Designing an antibody Fv against a bacterial GFA family protein

Target, a GFA family protein from bacteria (possibly one domain of it): MGMEDVREGGCLCGAIAYRIAGPLVDAGYCHCRLCQRAAGSPAVAWLTVANGDFGYTRGTPALYYSSADYQREFCASCGSPLAFRRRGDARTVDVTIATLADPAAVVPEYHIWRASRLHWFEVDDALPRYDDGGPDRAND

Starting Fv, numbered sequentially along each chain: VH: QVQLQQSGPELVRPGASVKISCKASGYTFTDSYSNWVKQRPGQGLEWIGWIYTFSGNTKYNEKFKGKATLTVDKSSSTAFMQLSSLTSEDSAVYFCATEYFGSLDYWGQGTTVTVSS VL: DIVMTQAAFSNPVTLGTSASISCRSSKSLVNINGINLLYWYLQRPGQSPQLLIYRASNRQSGVPDRFSGSGSGTDFALRISRVEAEDVGVYYCGQTYDSLVTFGTGTKLELK

Predicted complex (target, then binder):
Amino acid sequence: MGMEDVREGGCLCGAIAYRIAGPLVDAGYCHCRLCQRAAGSPAVAWLTVANGDFGYTRGTPALYYSSADYQREFCASCGSPLAFRRRGDARTVDVTIATLADPAAVVPEYHIWRASRLHWFEVDDALPRYDDGGPDRAND
Amino acid sequence: QVQLQQSGPELVRPGASVKISCKASGYTFTDSYSNWVKQRPGQGLEWIGWIYTFSGNTKYNEKFKGKATLTVDKSSSTAFMQLSSLTSEDSAVYFCATEYFGSLDYWGQGTTVTVSS
Amino acid sequence: DIVMTQAAFSNPVTLGTSASISCRSSKSLVNINGINLLYWYLQRPGQSPQLLIYRASNRQSGVPDRFSGSGSGTDFALRISRVEAEDVGVYYCGQTYDSLVTFGTGTKLELK
């Protein structure tokens, strides 16, 4: 990877594609119940970038307003969860690492919301583990 | 360098089928879009469809459903388009193209199909 | 179903003067990021198309700065300052907003 951090990704069926052009703010695993239900997964690996560094390049995602303040963006054709951000005034956006074209190039740095973890699911790593939202940079 | 090399010209009879190939190099074929575009003599560009090589999923222009079938062979980095039940209206140049960030950046040289009675 | 409309011919231009080519979309092409998913292509006689402008206003690498794109929503323009003989050809707009690809009808640039 050169000086510029450029990453591509998209949904399973190809109807939605996106580009990330800029440095990562953060990357981590979230074990919260909302992420579990939204993805149908015991945890979700997210990366965080500045809102202006992320953009869709093909198609338009469907939106689900999970609260008055937040939206989840996904492919209506195949269901792939893509992005999560604050409605209307987001400074950052969380993007699913697993929907990147090269997901192995982004390594999560910690686990958050472990108070909601499923007891039969444990990742064998030495990363920091937080029962809540963890470091302030991960609260998005 | 990205290259798309298409198969050579085809002269075929009405009612037959033809299969055009597009061999790719210089990029990650296995997670990419292969687009196909028709151009009749003196006419504009008509998008036929794309195949997303990762999942094998396809999208077609409604006009070409039942006429065109898109496939890929990941091991040879080759995309294919089959045209069936050929008529004189199918006589055209057909391009393959791949995209970069939603735009069709790289195009093959075109394959001329002539349907002659 | 997004329809892209262009006039078939530009006004003929003299070498060294400017030209403008319009494209209209039947629906807005602005996505939730505020990005217009609109592209410009040039097909010179006897050649494959080439990309000129991506996402309405960004020049592709290697494209001279005399080409510029503008517009938003449903109305877009490609401007060519100081037209050269190699600029002769057919200009197409295209879109990817609805996950498909739709080309405009093409506008032929003619010299006087």

All structures were modeled rather than measured, so every effect on binding is a prediction.

Round 1 applied heavy-chain S55->G + G102->Y to the starting template, and predicted binding was greatly reduced. In CDR-H2, S55 had rested against target L12 and hydrogen-bonded to its backbone, whereas glycine kept no steady contact. Nearby heavy-chain N57 also lost its bond to target C13. Y102 in CDR-H3 gained a hydrogen bond to target R19, which apparently did not compensate.

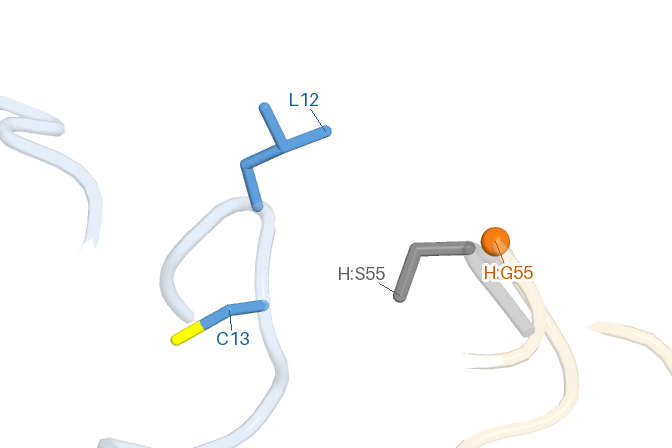
Heavy-chain S55->G beside target L12 and C13, with the old side chain gray, the new one orange and target residues blue. Here and below, any dashes link polar atoms that lie close in one sampled model; some don't hold up in repeat predictions, and the text doesn't count them.

In round 2, heavy-chain Y100->R + light-chain I35->D improved predicted binding and became the template. The two positions only grazed target E8 and G55, respectively, before and after, while light-chain R55 gained contact with target R19. Better charge complementarity is possible, but the contacts did not explain the gain.

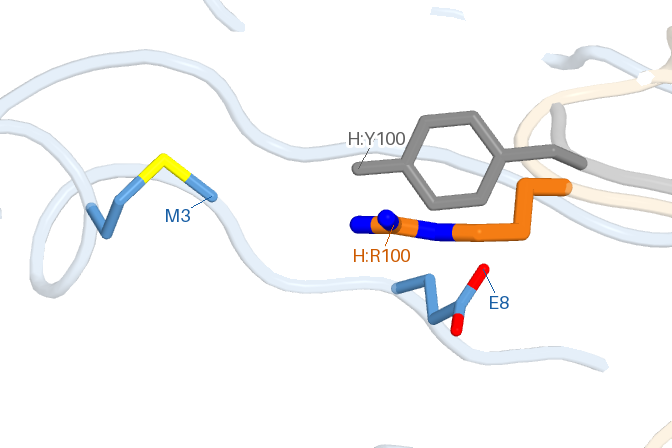
Heavy-chain Y100->R near target M3 and E8.

Round 3, heavy-chain W50->M + light-chain N33->D + Y97->R, was predicted to be deleterious. The broad ring of W50 had covered target G14, A15 and R58, and methionine lost most of that contact, a plausible cause. In CDR-L1, D33 traded a hydrogen bond to the backbone of target F54 for a salt bridge with target R85. R97 in CDR-L3 added hydrogen bonding to target T60.

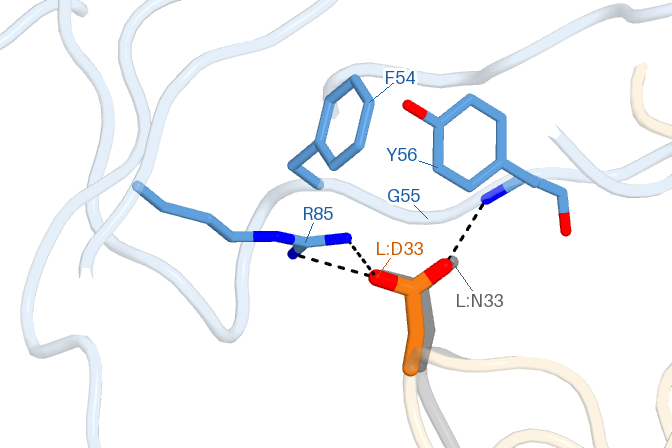
Light-chain N33->D with target F54, G55, Y56 and R85.

Heavy-chain Y33->V + light-chain I32->L + L37->D sharply reduced predicted binding in round 4. Valine in CDR-H1 still touched target R58 but lost the tyrosine's contact and hydrogen bond with target G14. D37 gave up the leucine's packing against target T57. These losses probably outweighed the added reach of L32 to target L63 and E73.

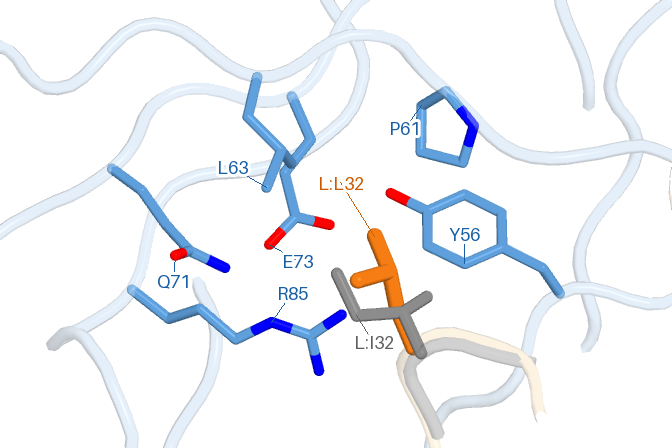
Light-chain I32->L among target Y56, P61, L63 and E73.

Round 5 combined heavy-chain Y52->F + F101->L + light-chain S99->A and left predicted binding unchanged. F52 kept the tyrosine's contacts with target L12, C13 and G14. L101 let go of target R19 but held V6 and E8, adding a backbone hydrogen bond to the latter. A99 lost the serine's hydrogen bond to target A15 yet still lay against it, suggesting that this bond was dispensable.

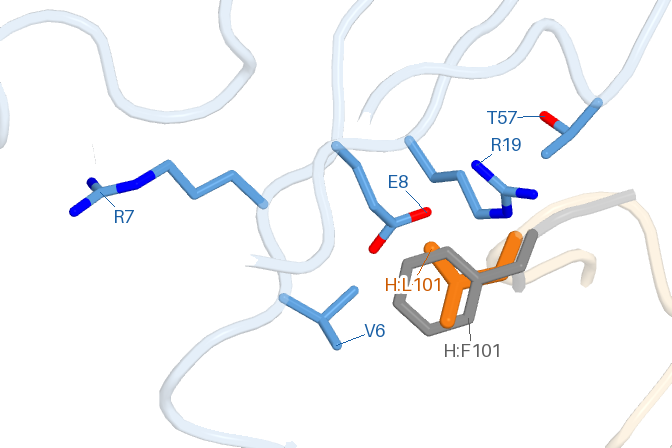
Heavy-chain F101->L beside target V6, E8 and R19.

For round 6, heavy-chain S55->Q + E99->R + light-chain N31->Y was predicted to be strongly deleterious. No reliable complex emerged, so only the old contacts offered clues. S55 and N31 had hydrogen-bonded to the backbones of target L12 and Y56, and E99 had formed a salt bridge with target R58. Arginine would turn that attraction into repulsion.

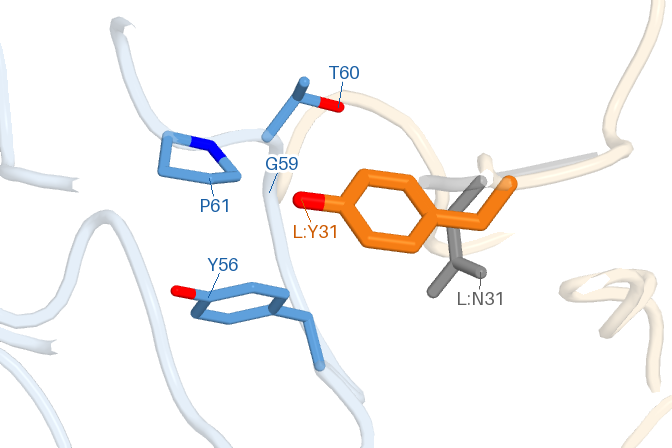
Light-chain N31->Y, laid onto the earlier design's pose, near target Y56, G59, T60 and P61.

With light-chain N31->L + N33->M + S99->D in round 7, predicted binding was again much reduced. Both asparagines had hydrogen-bonded to the backbone of target Y56. Their nonpolar replacements could only lie against it, although M33 also reached target P61, L63, E73 and R85. D99 lost the hydrogen bonds to target A15 and R58, and heavy-chain S55 came away from target L12. Extra packing seemed a poor exchange for polar anchoring.

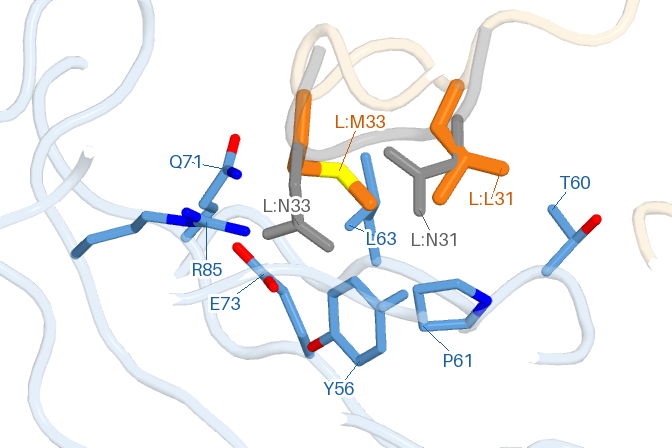
Light-chain N33->M + N31->L near target Y56, T60, P61 and R85, with the old binder laid onto the new pose.

Round 8 tested heavy-chain Y52->T + light-chain S99->A + L100->F, which reduced predicted binding. Threonine only brushed target C13 and G14, and neighboring heavy-chain F54, S55 and N57 lost contacts with target L12 or C13. A99 behaved as in round 5, and position 100 remained marginal to target R58. Loss of the aromatic ring at 52 was the likeliest cause.

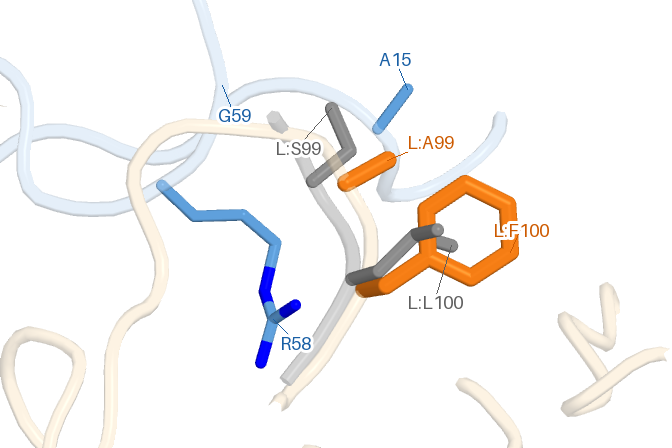
Light-chain S99->A + L100->F beside target A15, R58 and G59.

Light-chain N33->D + Y97->F, in round 9, was predicted to be neutral. D33 again kept the hydrogen bond to target Y56 and paired with target R85, while F97 stayed peripheral to target G59 and T60. The new salt bridge brought no evident gain, and the loss in round 3 now pointed toward heavy-chain W50->M or light-chain Y97->R.

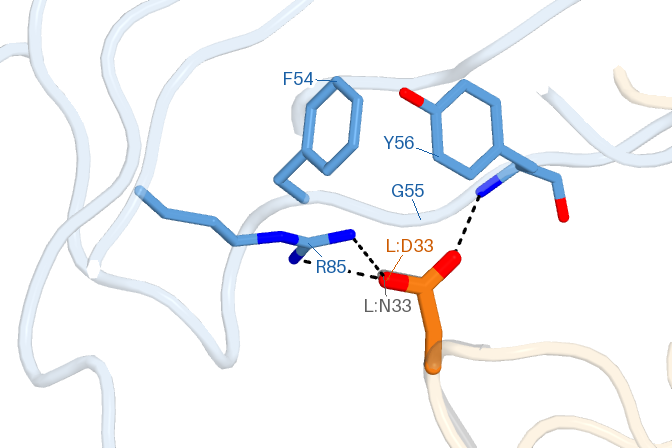
Light-chain N33->D alongside target F54, G55, Y56 and R85.

In round 10, heavy-chain F101->W + light-chain S99->I + L100->V caused a large reduction in predicted binding. W101 retained target V6, E8 and R19 and added a hydrogen bond to E8. I99 lost the bond to target A15, as the tolerated alanine had, V100 made no steady contact, and light-chain R55 left target R19. Crowding at 99 or 101 was conceivable, but the contacts did not explain so large a drop.

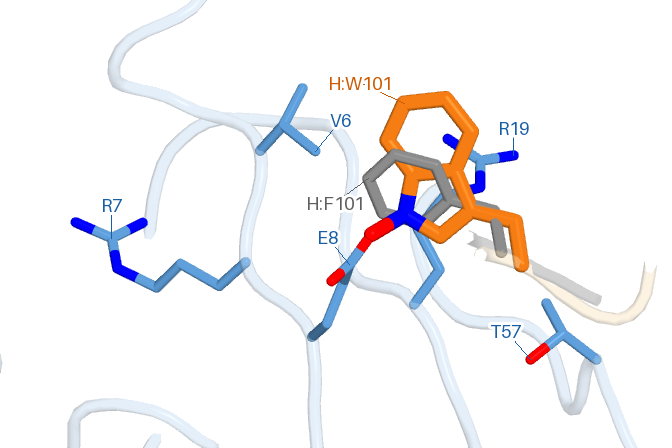
Heavy-chain F101->W next to target V6, E8 and R19.

Predicted binding was unchanged by heavy-chain D31->V + S55->I in round 11. V31 touched target A101 as the aspartate had. I55 lost the hydrogen bond to target L12 but nestled against both L12 and C13, and heavy-chain Y52 gained a bond to the backbone of target C11. Nonpolar contact could apparently stand in for the serine's hydroxyl.

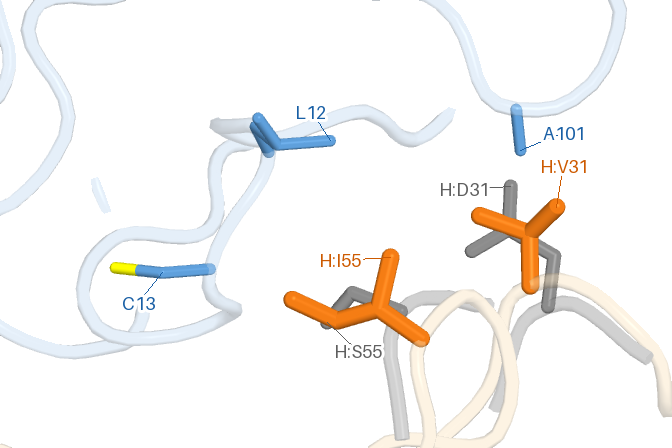
Heavy-chain S55->I + D31->V with target L12, C13 and A101.

Round 12, heavy-chain F101->A + D105->L + light-chain L100->A, was predicted to be beneficial and became the template. A101 gave up the ring's contacts with target V6, E8 and R19, instead touching target M3 and bonding to E8 through its backbone. L105 met target E4, where aspartate had made no steady contact, so removing a like charge may have helped. A100 stayed marginal to target R58.

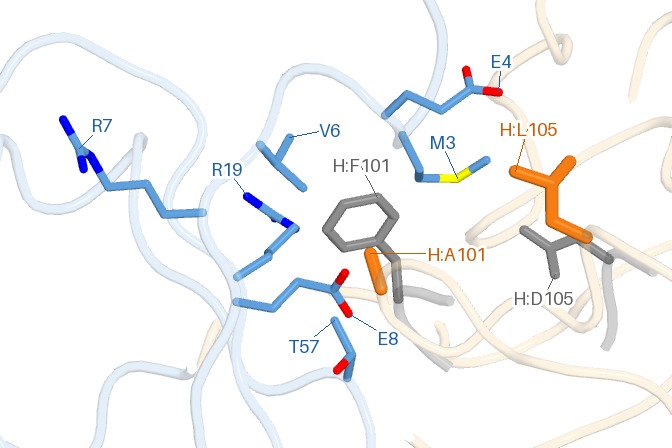
Heavy-chain F101->A + D105->L near target M3, E4, V6, E8 and R19.

Heavy-chain T30->S + Y52->F + light-chain S99->A left predicted binding unchanged in round 13. Position 30 had no steady contact in either form. F52 kept target L12 and G14, though not C13, and A99 again lost only the hydrogen bond to target A15.

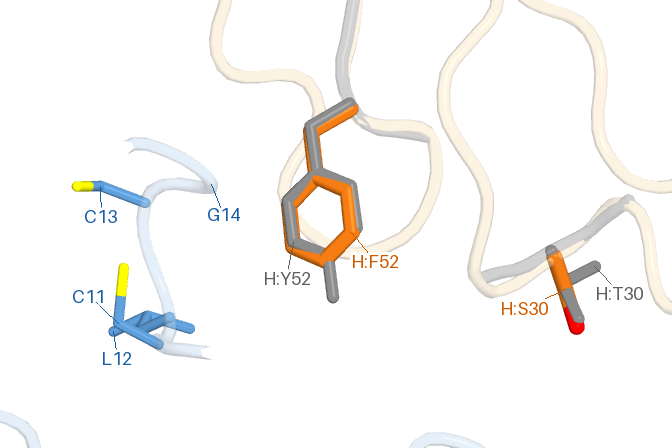
Heavy-chain Y52->F + T30->S near target C11, L12, C13 and G14.

In round 14, heavy-chain E99->R + light-chain L37->H was predicted to be severely deleterious, and the complex could not be modeled with confidence. E99 had paired with target R58, and L37 had leaned on target T57. Both variants carrying R99 failed to dock reliably, which implicated the charge reversal without isolating it.

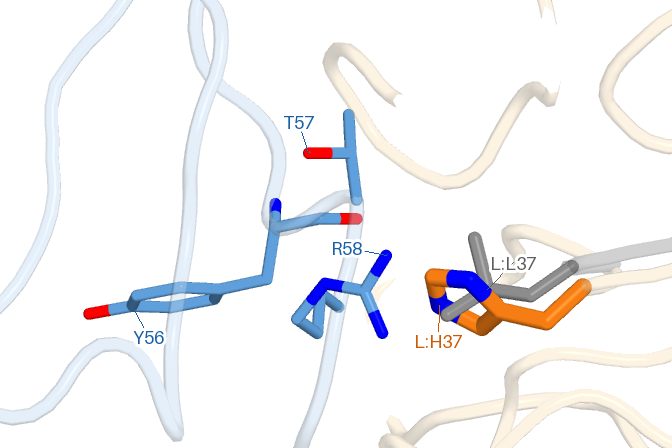
Light-chain L37->H, laid onto the earlier design's pose, beside target Y56, T57 and R58.

Round 15 introduced heavy-chain S55->D + light-chain S99->D, and predicted binding was reduced. D55 lost the hydrogen bond to target L12 and made only glancing contact there. D99 lost its bond to target A15 but kept the backbone bond to target R58. Since uncharged replacements had been tolerated at both sites, carboxylates probably suited these largely nonpolar surroundings poorly.

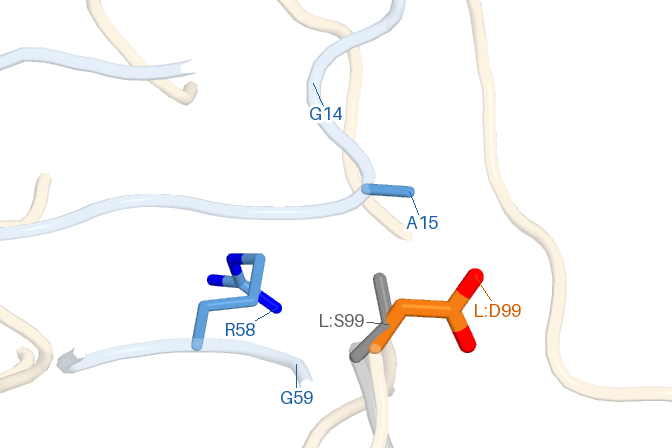
Light-chain S99->D with target G14, A15, R58 and G59.

Heavy-chain Y52->F + A101->F was predicted to be neutral in round 16. F52 preserved the contacts with target L12 through G14. The restored F101 exchanged target M3 for V6 and E8, and light-chain Y54 also lost M3. This suggested that the gain in round 12 owed more to heavy-chain D105->L or light-chain L100->A than to the alanine at 101.

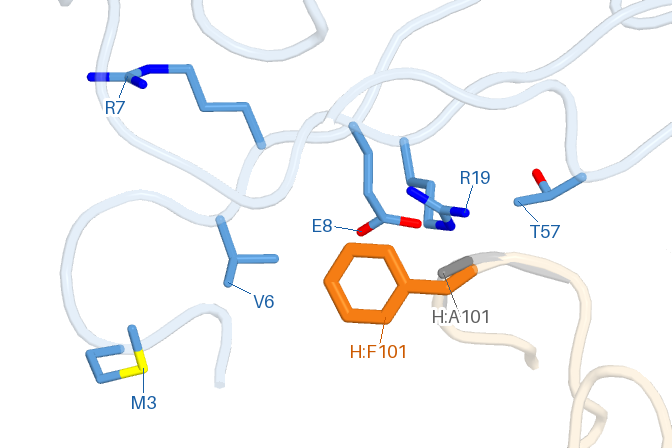
Heavy-chain A101->F beside target M3, V6 and E8.

In round 17, heavy-chain S103->A + light-chain Y97->I + S99->A gave unchanged predicted binding. A103 and I97 were as peripheral as the residues they replaced, near target M3 and target G59 and T60, respectively. A99 still lay against target A15 and kept its backbone bond to target R58.

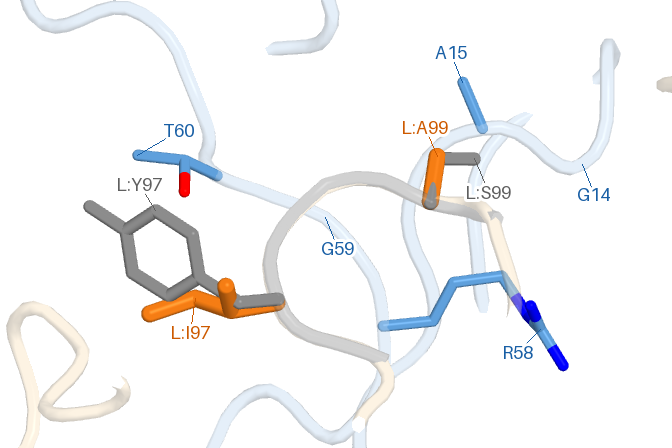
Light-chain S99->A + Y97->I near target A15, R58, G59 and T60.

The best design overall was the round 12 template, carrying heavy-chain Y100->R + F101->A + D105->L and light-chain I35->D + L100->A. Its predicted binding was improved over the start. In its confidently modeled interface, light-chain D35 formed a salt bridge with target R19.

Final Fv: VH: QVQLQQSGPELVRPGASVKISCKASGYTFTDSYSNWVKQRPGQGLEWIGWIYTFSGNTKYNEKFKGKATLTVDKSSSTAFMQLSSLTSEDSAVYFCATERAGSLLYWGQGTTVTVSS VL: DIVMTQAAFSNPVTLGTSASISCRSSKSLVNINGDNLLYWYLQRPGQSPQLLIYRASNRQSGVPDRFSGSGSGTDFALRISRVEAEDVGVYYCGQTYDSAVTFGTGTKLELK

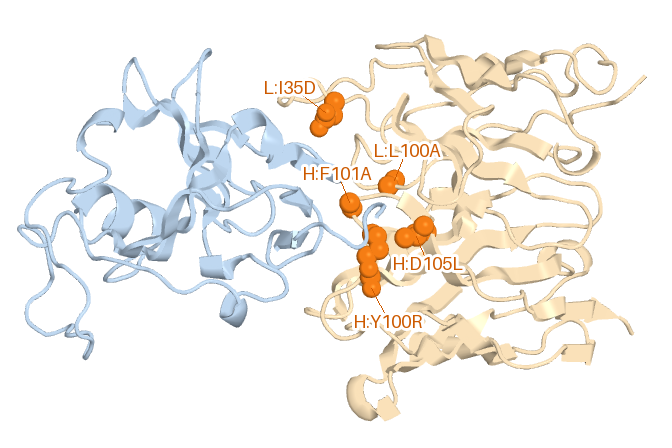
The whole final complex, with the target pale blue, the binder pale orange and side chains that differ from the start as orange spheres.

Most substitutions were tested in groups, so preferences at single positions are inferences. For target L12 through A15 and R58, the predictions favored aromatic cover from heavy-chain Y33, W50 and either tyrosine or phenylalanine at 52, with acidic heavy-chain E99 opposite R58. Along target Y56 and T57, they favored hydrogen-bonding side chains at light-chain 31 and 33 and nonpolar L37. Heavy-chain 55 accepted serine or isoleucine, and light-chain 99 a small, uncharged serine or alanine.

At the rim, the predictions favored designs with leucine at heavy-chain 105 near target E4 and aspartate at light-chain 35 near target R19, while heavy-chain 101 tolerated alanine, leucine or phenylalanine. They argued against shrinking the aromatics at heavy-chain 33, 50 and 52, reversing the charge at heavy-chain 99, replacing the light-chain N31 and N33 pair with nonpolar residues, or placing aspartate at heavy-chain 55 or light-chain 99.